Our target was an S1 motif domain-containing protein from a marine sediment metagenome, possibly just one domain of it. The site was a set of largely hydrophobic strands and their neighboring loops, one of them acidic.

The target's sequence: MIFPYTVGSAVEVKIASVSKNRTSLVIVCNHATATLYIRFSKGVAIANGFPIYSYGFVGLKIPEDDPTTDVWAISDTVGTQVRVYEGYGKEEQ

The starting binder, a 122-residue nanobody: DVQLVESGGGLVQAGGSLRLSCAASGFPLEYYSMYWGRQAPGKGREWVSGIQSSFDLIAYASSVKGRFTISRDNAKNTLYLQMNNLKPEDTALYYCARYFLKKGEPKLIHYWGQGTQVTVSS

The two are predicted to dock like this:
């Protein structure tokens, strides 16, 4: 499943909610110039977030990661488009 | 032990090319998400290019797209970064990293190599 979000610079956005059955999660910064910052609990800021640069991504999958987590995002750019890919069921190696 | 050892850096003229290698040990590189980062003098770390084991996604920072190519050789357990058309602003310590998220952690956990220096003269 693929979910679009718009993330701005003033207020953080929850772009993934906890889901115990989620087996993979990919977050894509779908913007030509923005840097997206993410954190796996509420309270993301540019100073504490993990940066995802323009057209960059972060991927999580079982068993190496915890893809069931919340994800909160904020951007350095108003109107930053974000795509979140959520996988359920058995993960291919 | 998880270990990442970078090599292939050096001094190169602008417009030149280098190929960086990241030899991984203690884990099978092909099953983990990996990236190249760099750190220029007096600056923070910058993500350069990543390859994800799930969905076979490859991505590049906009500053290197079209010039750099990430790849891996699973038989040698090695990650590569081919750098073409190098510019003085590409001067940095280049490192490879493995990342993952532990349950309950608010931040990604990273394993970093020591890095290999790339210096691009004008």
């Amino acid at each position: 499943m693929i979910f679009p979000y718009t993330v701005g610079s003033a207020v953080e956005v929850k772009i993934a909610s906890v889901s115990k059955n989620r087996t993979s999660l990919v977050i894509v910064c779908n913007h030509a110039t923005a840097t997206l910052y993410i954190r796996f609990s509420k309270g993301v800021a540019i100073a504490n977030g993990f940066p995802i640069y323009s057209y960059g991504f972060v991927g999580l999958k079982i068993p190496e990661d915890d893809p069931t987590t919340d994800v909160w995002a904020i951007s350095d750019t108003v109107g930053t488009q974000v795509r979140v890919y959520e996988g359920y069921g058995k993960e291919e190696q | 032990d998880v270990q990442l050892v970078e090599s292939g850096g050096g001094l190169v003229q602008a417009g030149g090319s280098l190929r960086l290698s990241c030899a991984a040990s203690g884990f099978p590189l092909e099953y983990y998400s990996m990236y190249w980062g760099r750190q220029a003098p007096g600056k923070g770390r910058e993500w350069v290019s990543g390859i994800q084991s799930s969905f076979d996604l490859i991505a590049y920072a906009s500053s290197v797209k079209g010039r750099f190519t990430i790849s891996r050789d699973n038989a040698k357990n090695t990650l590569y970064l081919q750098m073409n058309n190098l510019k003085p602003e590409d001067t940095a310590l280049y490192y490879c990293a493995r990342y993952f998220l532990k349950k309950g952690e608010p931040k990604l956990i990273h394993y970093w190599g020591q890095g290999t220096q790339v210096t691009v003269s004008s």

Residues are numbered sequentially along each chain, not by an antibody scheme. Every structure and effect you'll meet was computed, with predicted complexes judged at their interface, and none was measured.

## Mutant 1: positions 51 and 58

We began in CDR2, with I to M at position 51 and I to V at position 58. Against the reference, meaning the best design so far, predicted affinity stayed at baseline. Both isoleucines had only grazed target F57. Methionine did likewise and valine made no steady contact, so little seemed at stake. We kept the starting design.

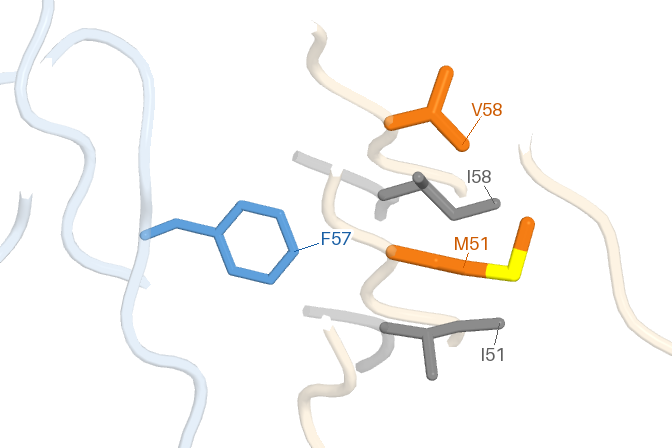
I to M at position 51 and I to V at position 58 near target F57, with old side chains gray, new ones orange and target residues blue. Dashes in these pictures mark polar contacts in a single prediction; only those that persist from model to model count as bonds in the text.

## Mutant 2: position 100

For F to D at position 100, in CDR3, the computed verdict was worse binding. The phenylalanine had brushed target E64 and D65. The mutant could not be placed reliably, but an added carboxylate would plausibly be repelled by that acidic pair.

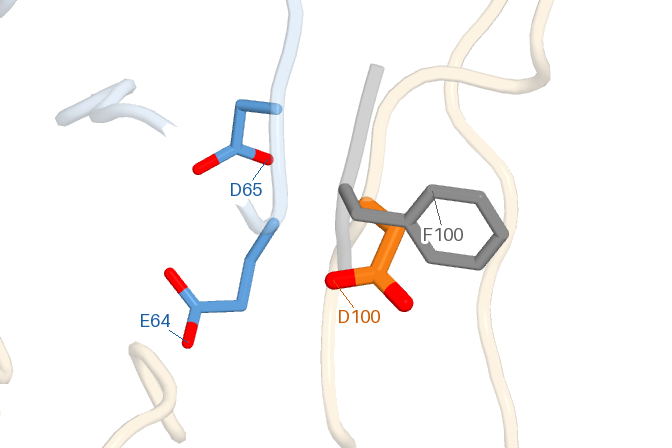
F to D at position 100, laid onto the earlier design's pose beside target E64 and D65.

## Mutant 3: position 99

Carrying Y to I at position 99, in CDR3, the binder was predicted to bind much like the reference. Tyrosine had rested on target V58 and hydrogen-bonded to the backbone of G59, whereas isoleucine leaned on target F50. Contacts elsewhere came and went, perhaps balancing out.

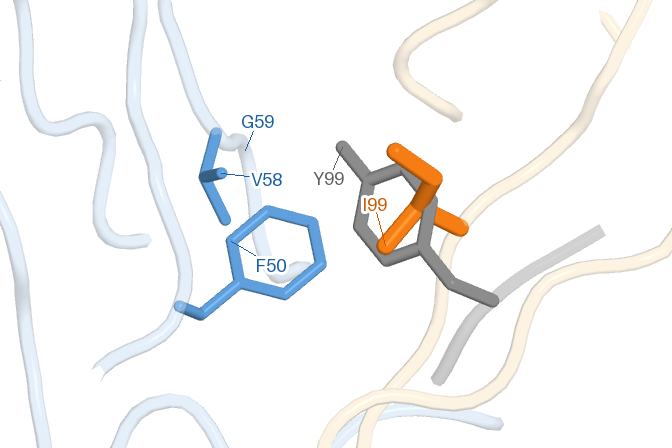
Y to I at position 99, with target F50, V58 and G59.

## Mutant 4: positions 100 and 106

Taken together, F to V at position 100 and P to T at position 106, both in CDR3, appeared to favor modelled binding. Valine settled against target E64 and D65. Threonine merely skimmed target F40 and S41, giving up proline's packing against R39 and its backbone hydrogen bond with F40. Neither substitution could claim the credit alone, and both entered the reference.

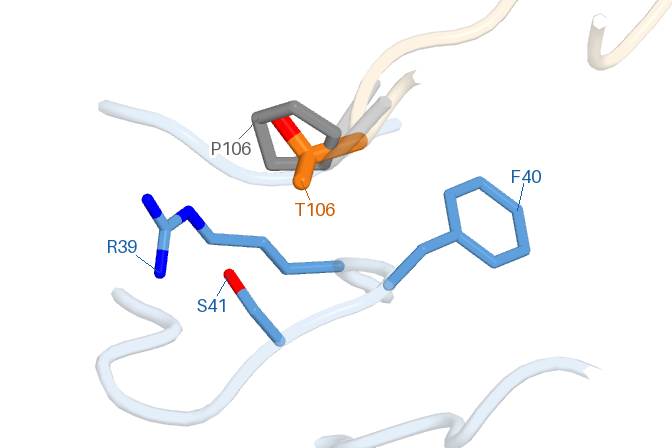
P to T at position 106, with target R39, F40 and S41.

## Mutant 5: position 107

Within CDR3, K to H at position 107 did not appreciably alter predicted affinity. Both residues barely reached target F40, so the side chain probably contributed little. Lysine stayed.

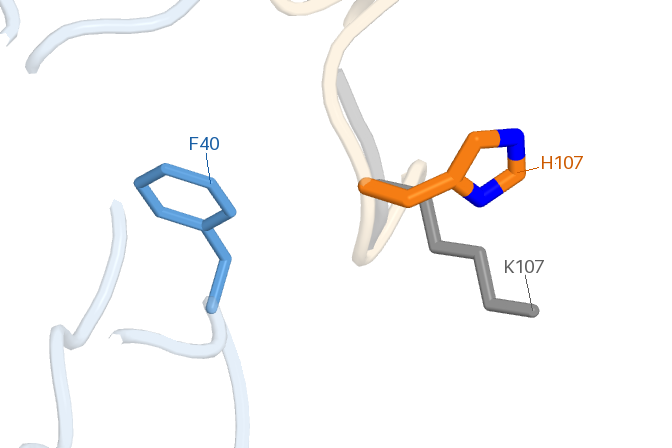
K to H at position 107, beside target F40.

## Mutant 6: position 101

With the reference as baseline, L to Y at position 101, in CDR3, lowered predicted affinity. Leucine had nestled among target F40, L60, D66 and T69, its backbone hydrogen-bonding to D65 and D66. Tyrosine kept all that and added a hydrogen bond to T69, so the contacts didn't explain the loss. Perhaps the ring fitted less comfortably.

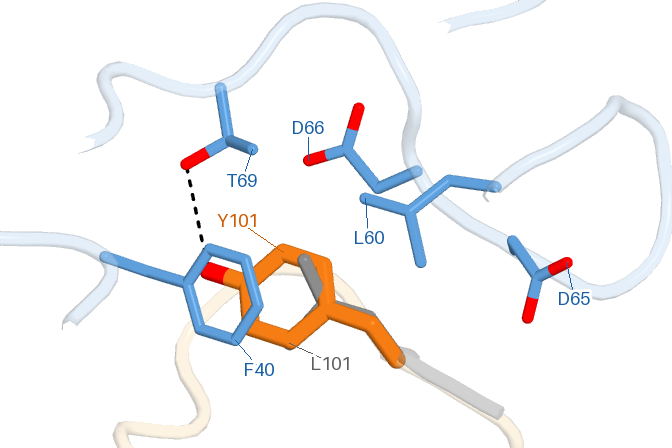
L to Y at position 101, among target F40, L60, D65, D66 and T69.

## Mutant 7: position 31

For Y to D at position 31, in CDR1, predicted binding held steady. Tyrosine had lightly touched target K61 and E92. Aspartate packed against target E64, bringing like charges together, which may have offset the closer fit. We left the reference alone.

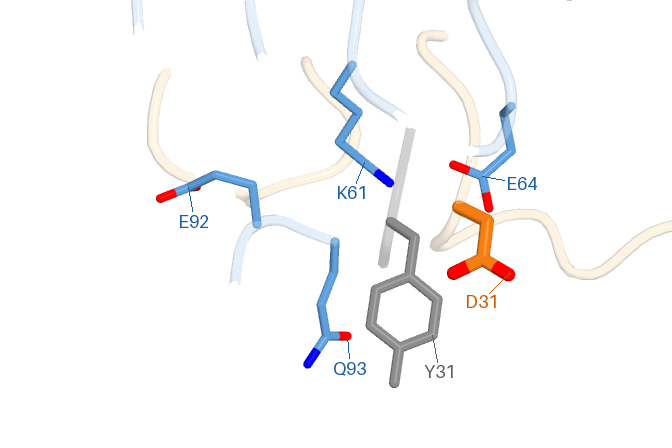
Y to D at position 31, with target K61, E64, E92 and Q93.

## Mutant 8: positions 54 and 108

Carrying S to K at position 54 in CDR2 and L to K at position 108 in CDR3, the binder was predicted to bind far worse than the reference. Serine had only brushed target S24 and K61, while leucine had lain against target F40, F50 and V58. No dependable pose emerged. A charge on that hydrophobic patch was the natural suspect, though the two lysines were never separated.

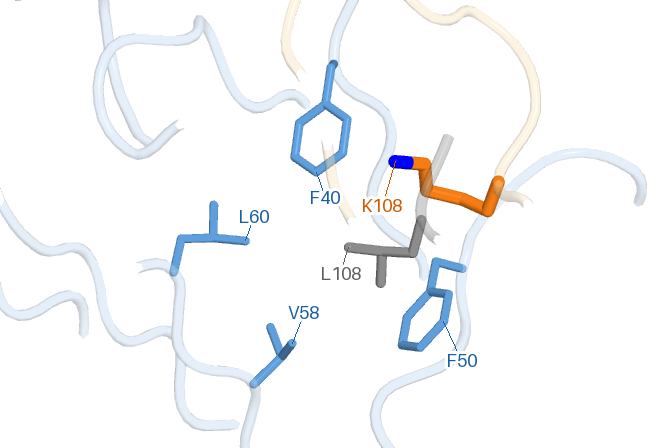
L to K at position 108, with target F40, F50, V58 and L60.

## Mutant 9: position 50

On its own, G to F at position 50, in CDR2, appeared to disfavor modelled binding. Glycine had sat just within reach of target F57. The mutant's placement was uncertain, but there may have been no room for a ring.

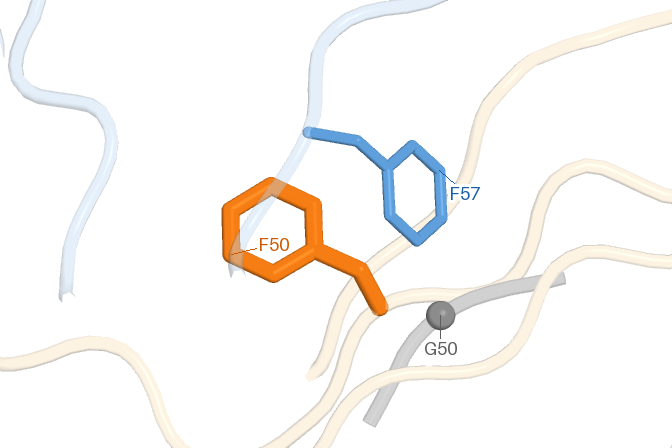
G to F at binder position 50, beside target F57.

## Mutant 10: position 99

Within CDR3, Y to F at position 99 increased predicted affinity. Without the hydroxyl, the hydrogen bond to target G59 disappeared, and the ring traded target V58 for F50. Binder Y35 now hydrogen-bonded to the backbones of target F57 and G59, and binder L57 met target Y85. Isoleucine had also reached F50, in an earlier background and without benefit, so this wider rearrangement may have mattered more. F99 joined the reference.

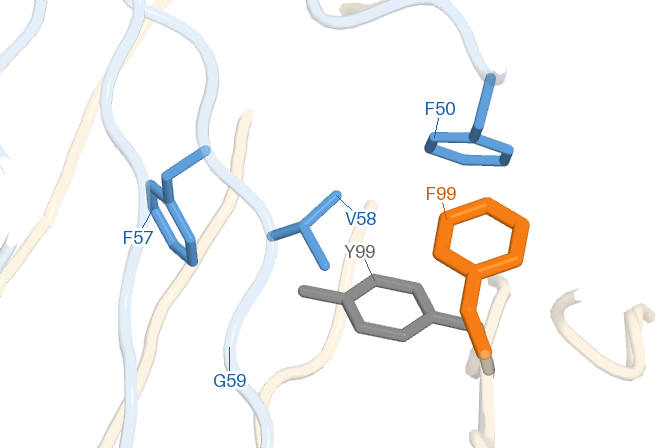
Y to F at position 99, with target F50, F57, V58 and G59.

## Mutant 11: positions 55 and 108

Against that baseline, F to W at position 55 in CDR2 and L to W at position 108 in CDR3 lowered predicted affinity. W55 kept target V26 and Y85 but lost E86, while W108 added target V58 and L60 to F40 and F50. Elsewhere, binder Y35, L101 and H110 lost their respective contacts with target G59, T69 and F50. The extra bulk may have unsettled its neighbors.

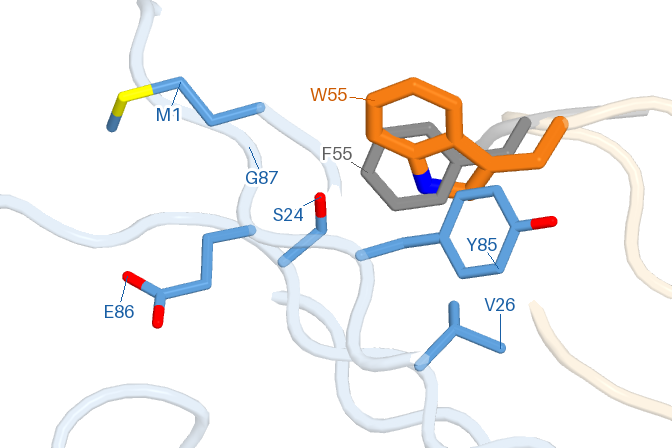
F to W at position 55, with target residues including V26, Y85 and E86.

## Mutant 12: positions 31 and 32

For Y to D at position 31 and Y to T at position 32, both in CDR1, the computed verdict was improved binding. Aspartate formed a salt bridge with target K61, which Y31 had only grazed. Threonine kept Y32's contact with target E64 but released K61. Since aspartate alone had been neutral earlier, a smaller neighbor may have opened its way to the lysine. We carried both forward.

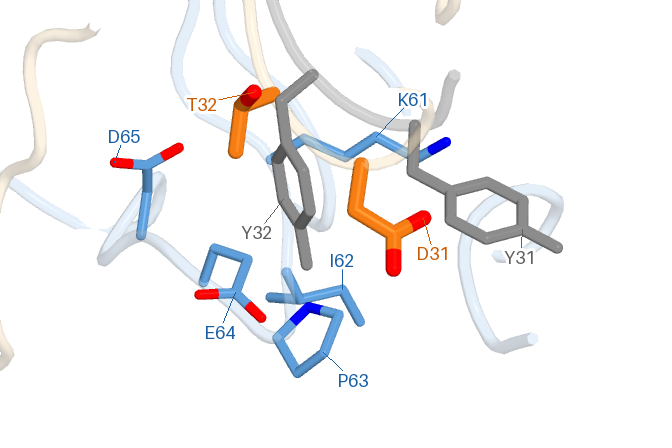
Y to D at position 31 and Y to T at position 32, along target K61 through D65.

## Mutant 13: position 52

Carrying Q to A at position 52, in CDR2, the binder was predicted to bind better than the reference. Alanine kept glutamine's contact with target F57 and dropped V26. Meanwhile, binder S53 reached target K61 and binder D31 reached target P63, as though trimming the side chain had let the loops settle. This became our reference.

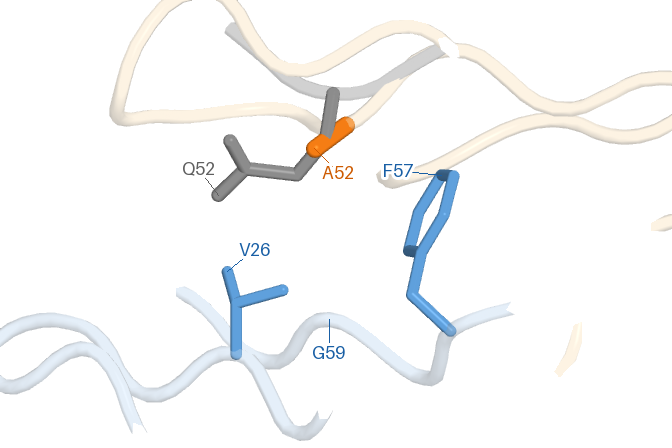
Q to A at position 52, with target V26, F57 and G59.

## Mutant 14: positions 28 and 31

Together, P to T at position 28 and D to Y at position 31, in CDR1, appeared neutral for modelled binding. Position 28 hardly touched target E64 either way. Tyrosine stayed against target P63, losing both the salt bridge to K61 and the like-charge approach to E64, effects that possibly cancelled. Neither substitution was kept.

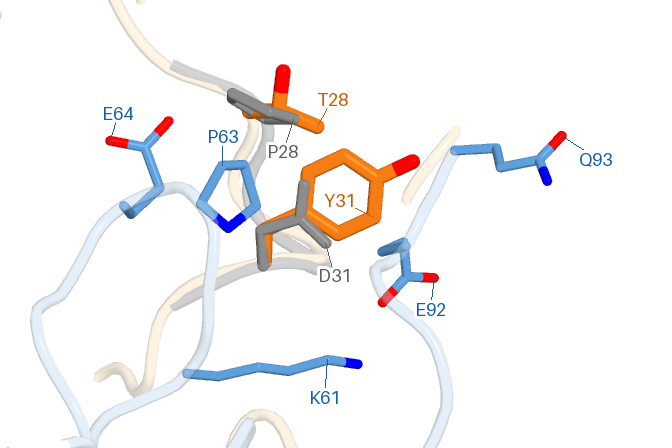
P to T at position 28 and D to Y at position 31, near target K61, P63 and E64.

## Mutant 15: positions 35 and 50

Y to W at position 35 in CDR1, with G to L at position 50 in CDR2, sharply decreased predicted affinity. Tryptophan held no steady contact, forfeiting tyrosine's packing against target F57 and its hydrogen bonds to the F57 and G59 backbones. Leucine pressed against target G56 and F57, where glycine had barely reached. Lost bonds, crowding or both could have been responsible.

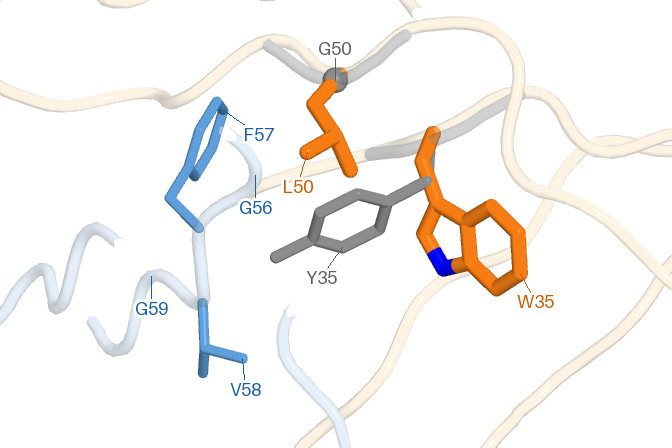
Y to W at position 35 and G to L at position 50, along target G56 through G59.

## Mutant 16: position 107

Retried on the current reference, K to H at position 107 kept predicted affinity at baseline. Again both CDR3 residues only skimmed target F40, and binder D31 lost its contact with target P63 at no evident cost. Lysine remained.

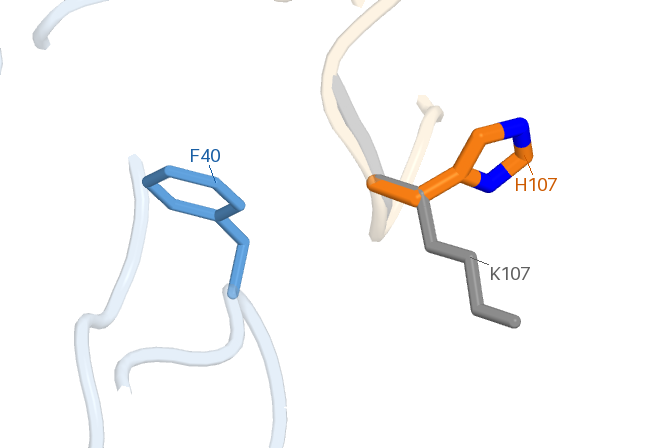
K to H at position 107, next to target F40.

## What the predictions favored

The best design was mutant 13, predicted to bind far better than the start, with a confidently modelled interface. Its substitutions gave it D31, T32, A52, F99, V100 and T106.

Its sequence: DVQLVESGGGLVQAGGSLRLSCAASGFPLEDTSMYWGRQAPGKGREWVSGIASSFDLIAYASSVKGRFTISRDNAKNTLYLQMNNLKPEDTALYYCARFVLKKGETKLIHYWGQGTQVTVSS

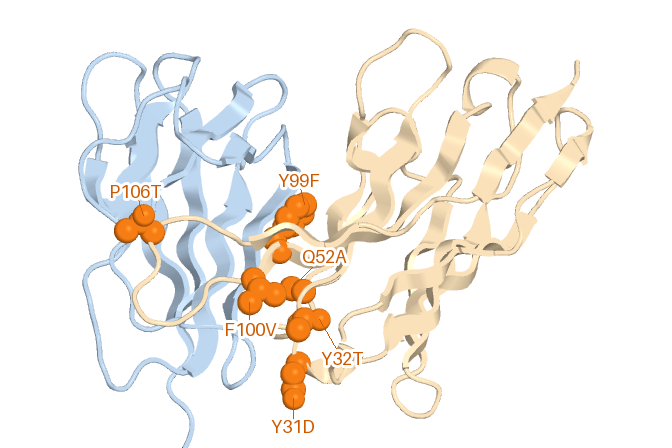
The final complex, with the target pale blue, the binder pale orange and side chains that differ from the start as orange spheres.

So what did this target want? In CDR3, the predictions favored hydrophobic side chains that fitted: F99 on target F50, L101 against target F40 and L60, and L108 on target F40 and F50. Along the strand carrying target F57 and G59, they favored binder Y35 for hydrogen bonding, with small residues at binder positions 50 and 52. Binder F55 and L57 covered target V26 and Y85. Near the acidic loop, compact D31, T32 and V100 were preferred, though each gain came from paired substitutions, and binder R98 formed a salt bridge with target E64.

The predictions argued against an acid at binder position 100, bulk at 50 and tyrosine at 101. Tested only in pairs, lysines at 54 and 108 and tryptophans at 35, 55 and 108 also fared poorly. Overall, they favored a snug fit over larger side chains.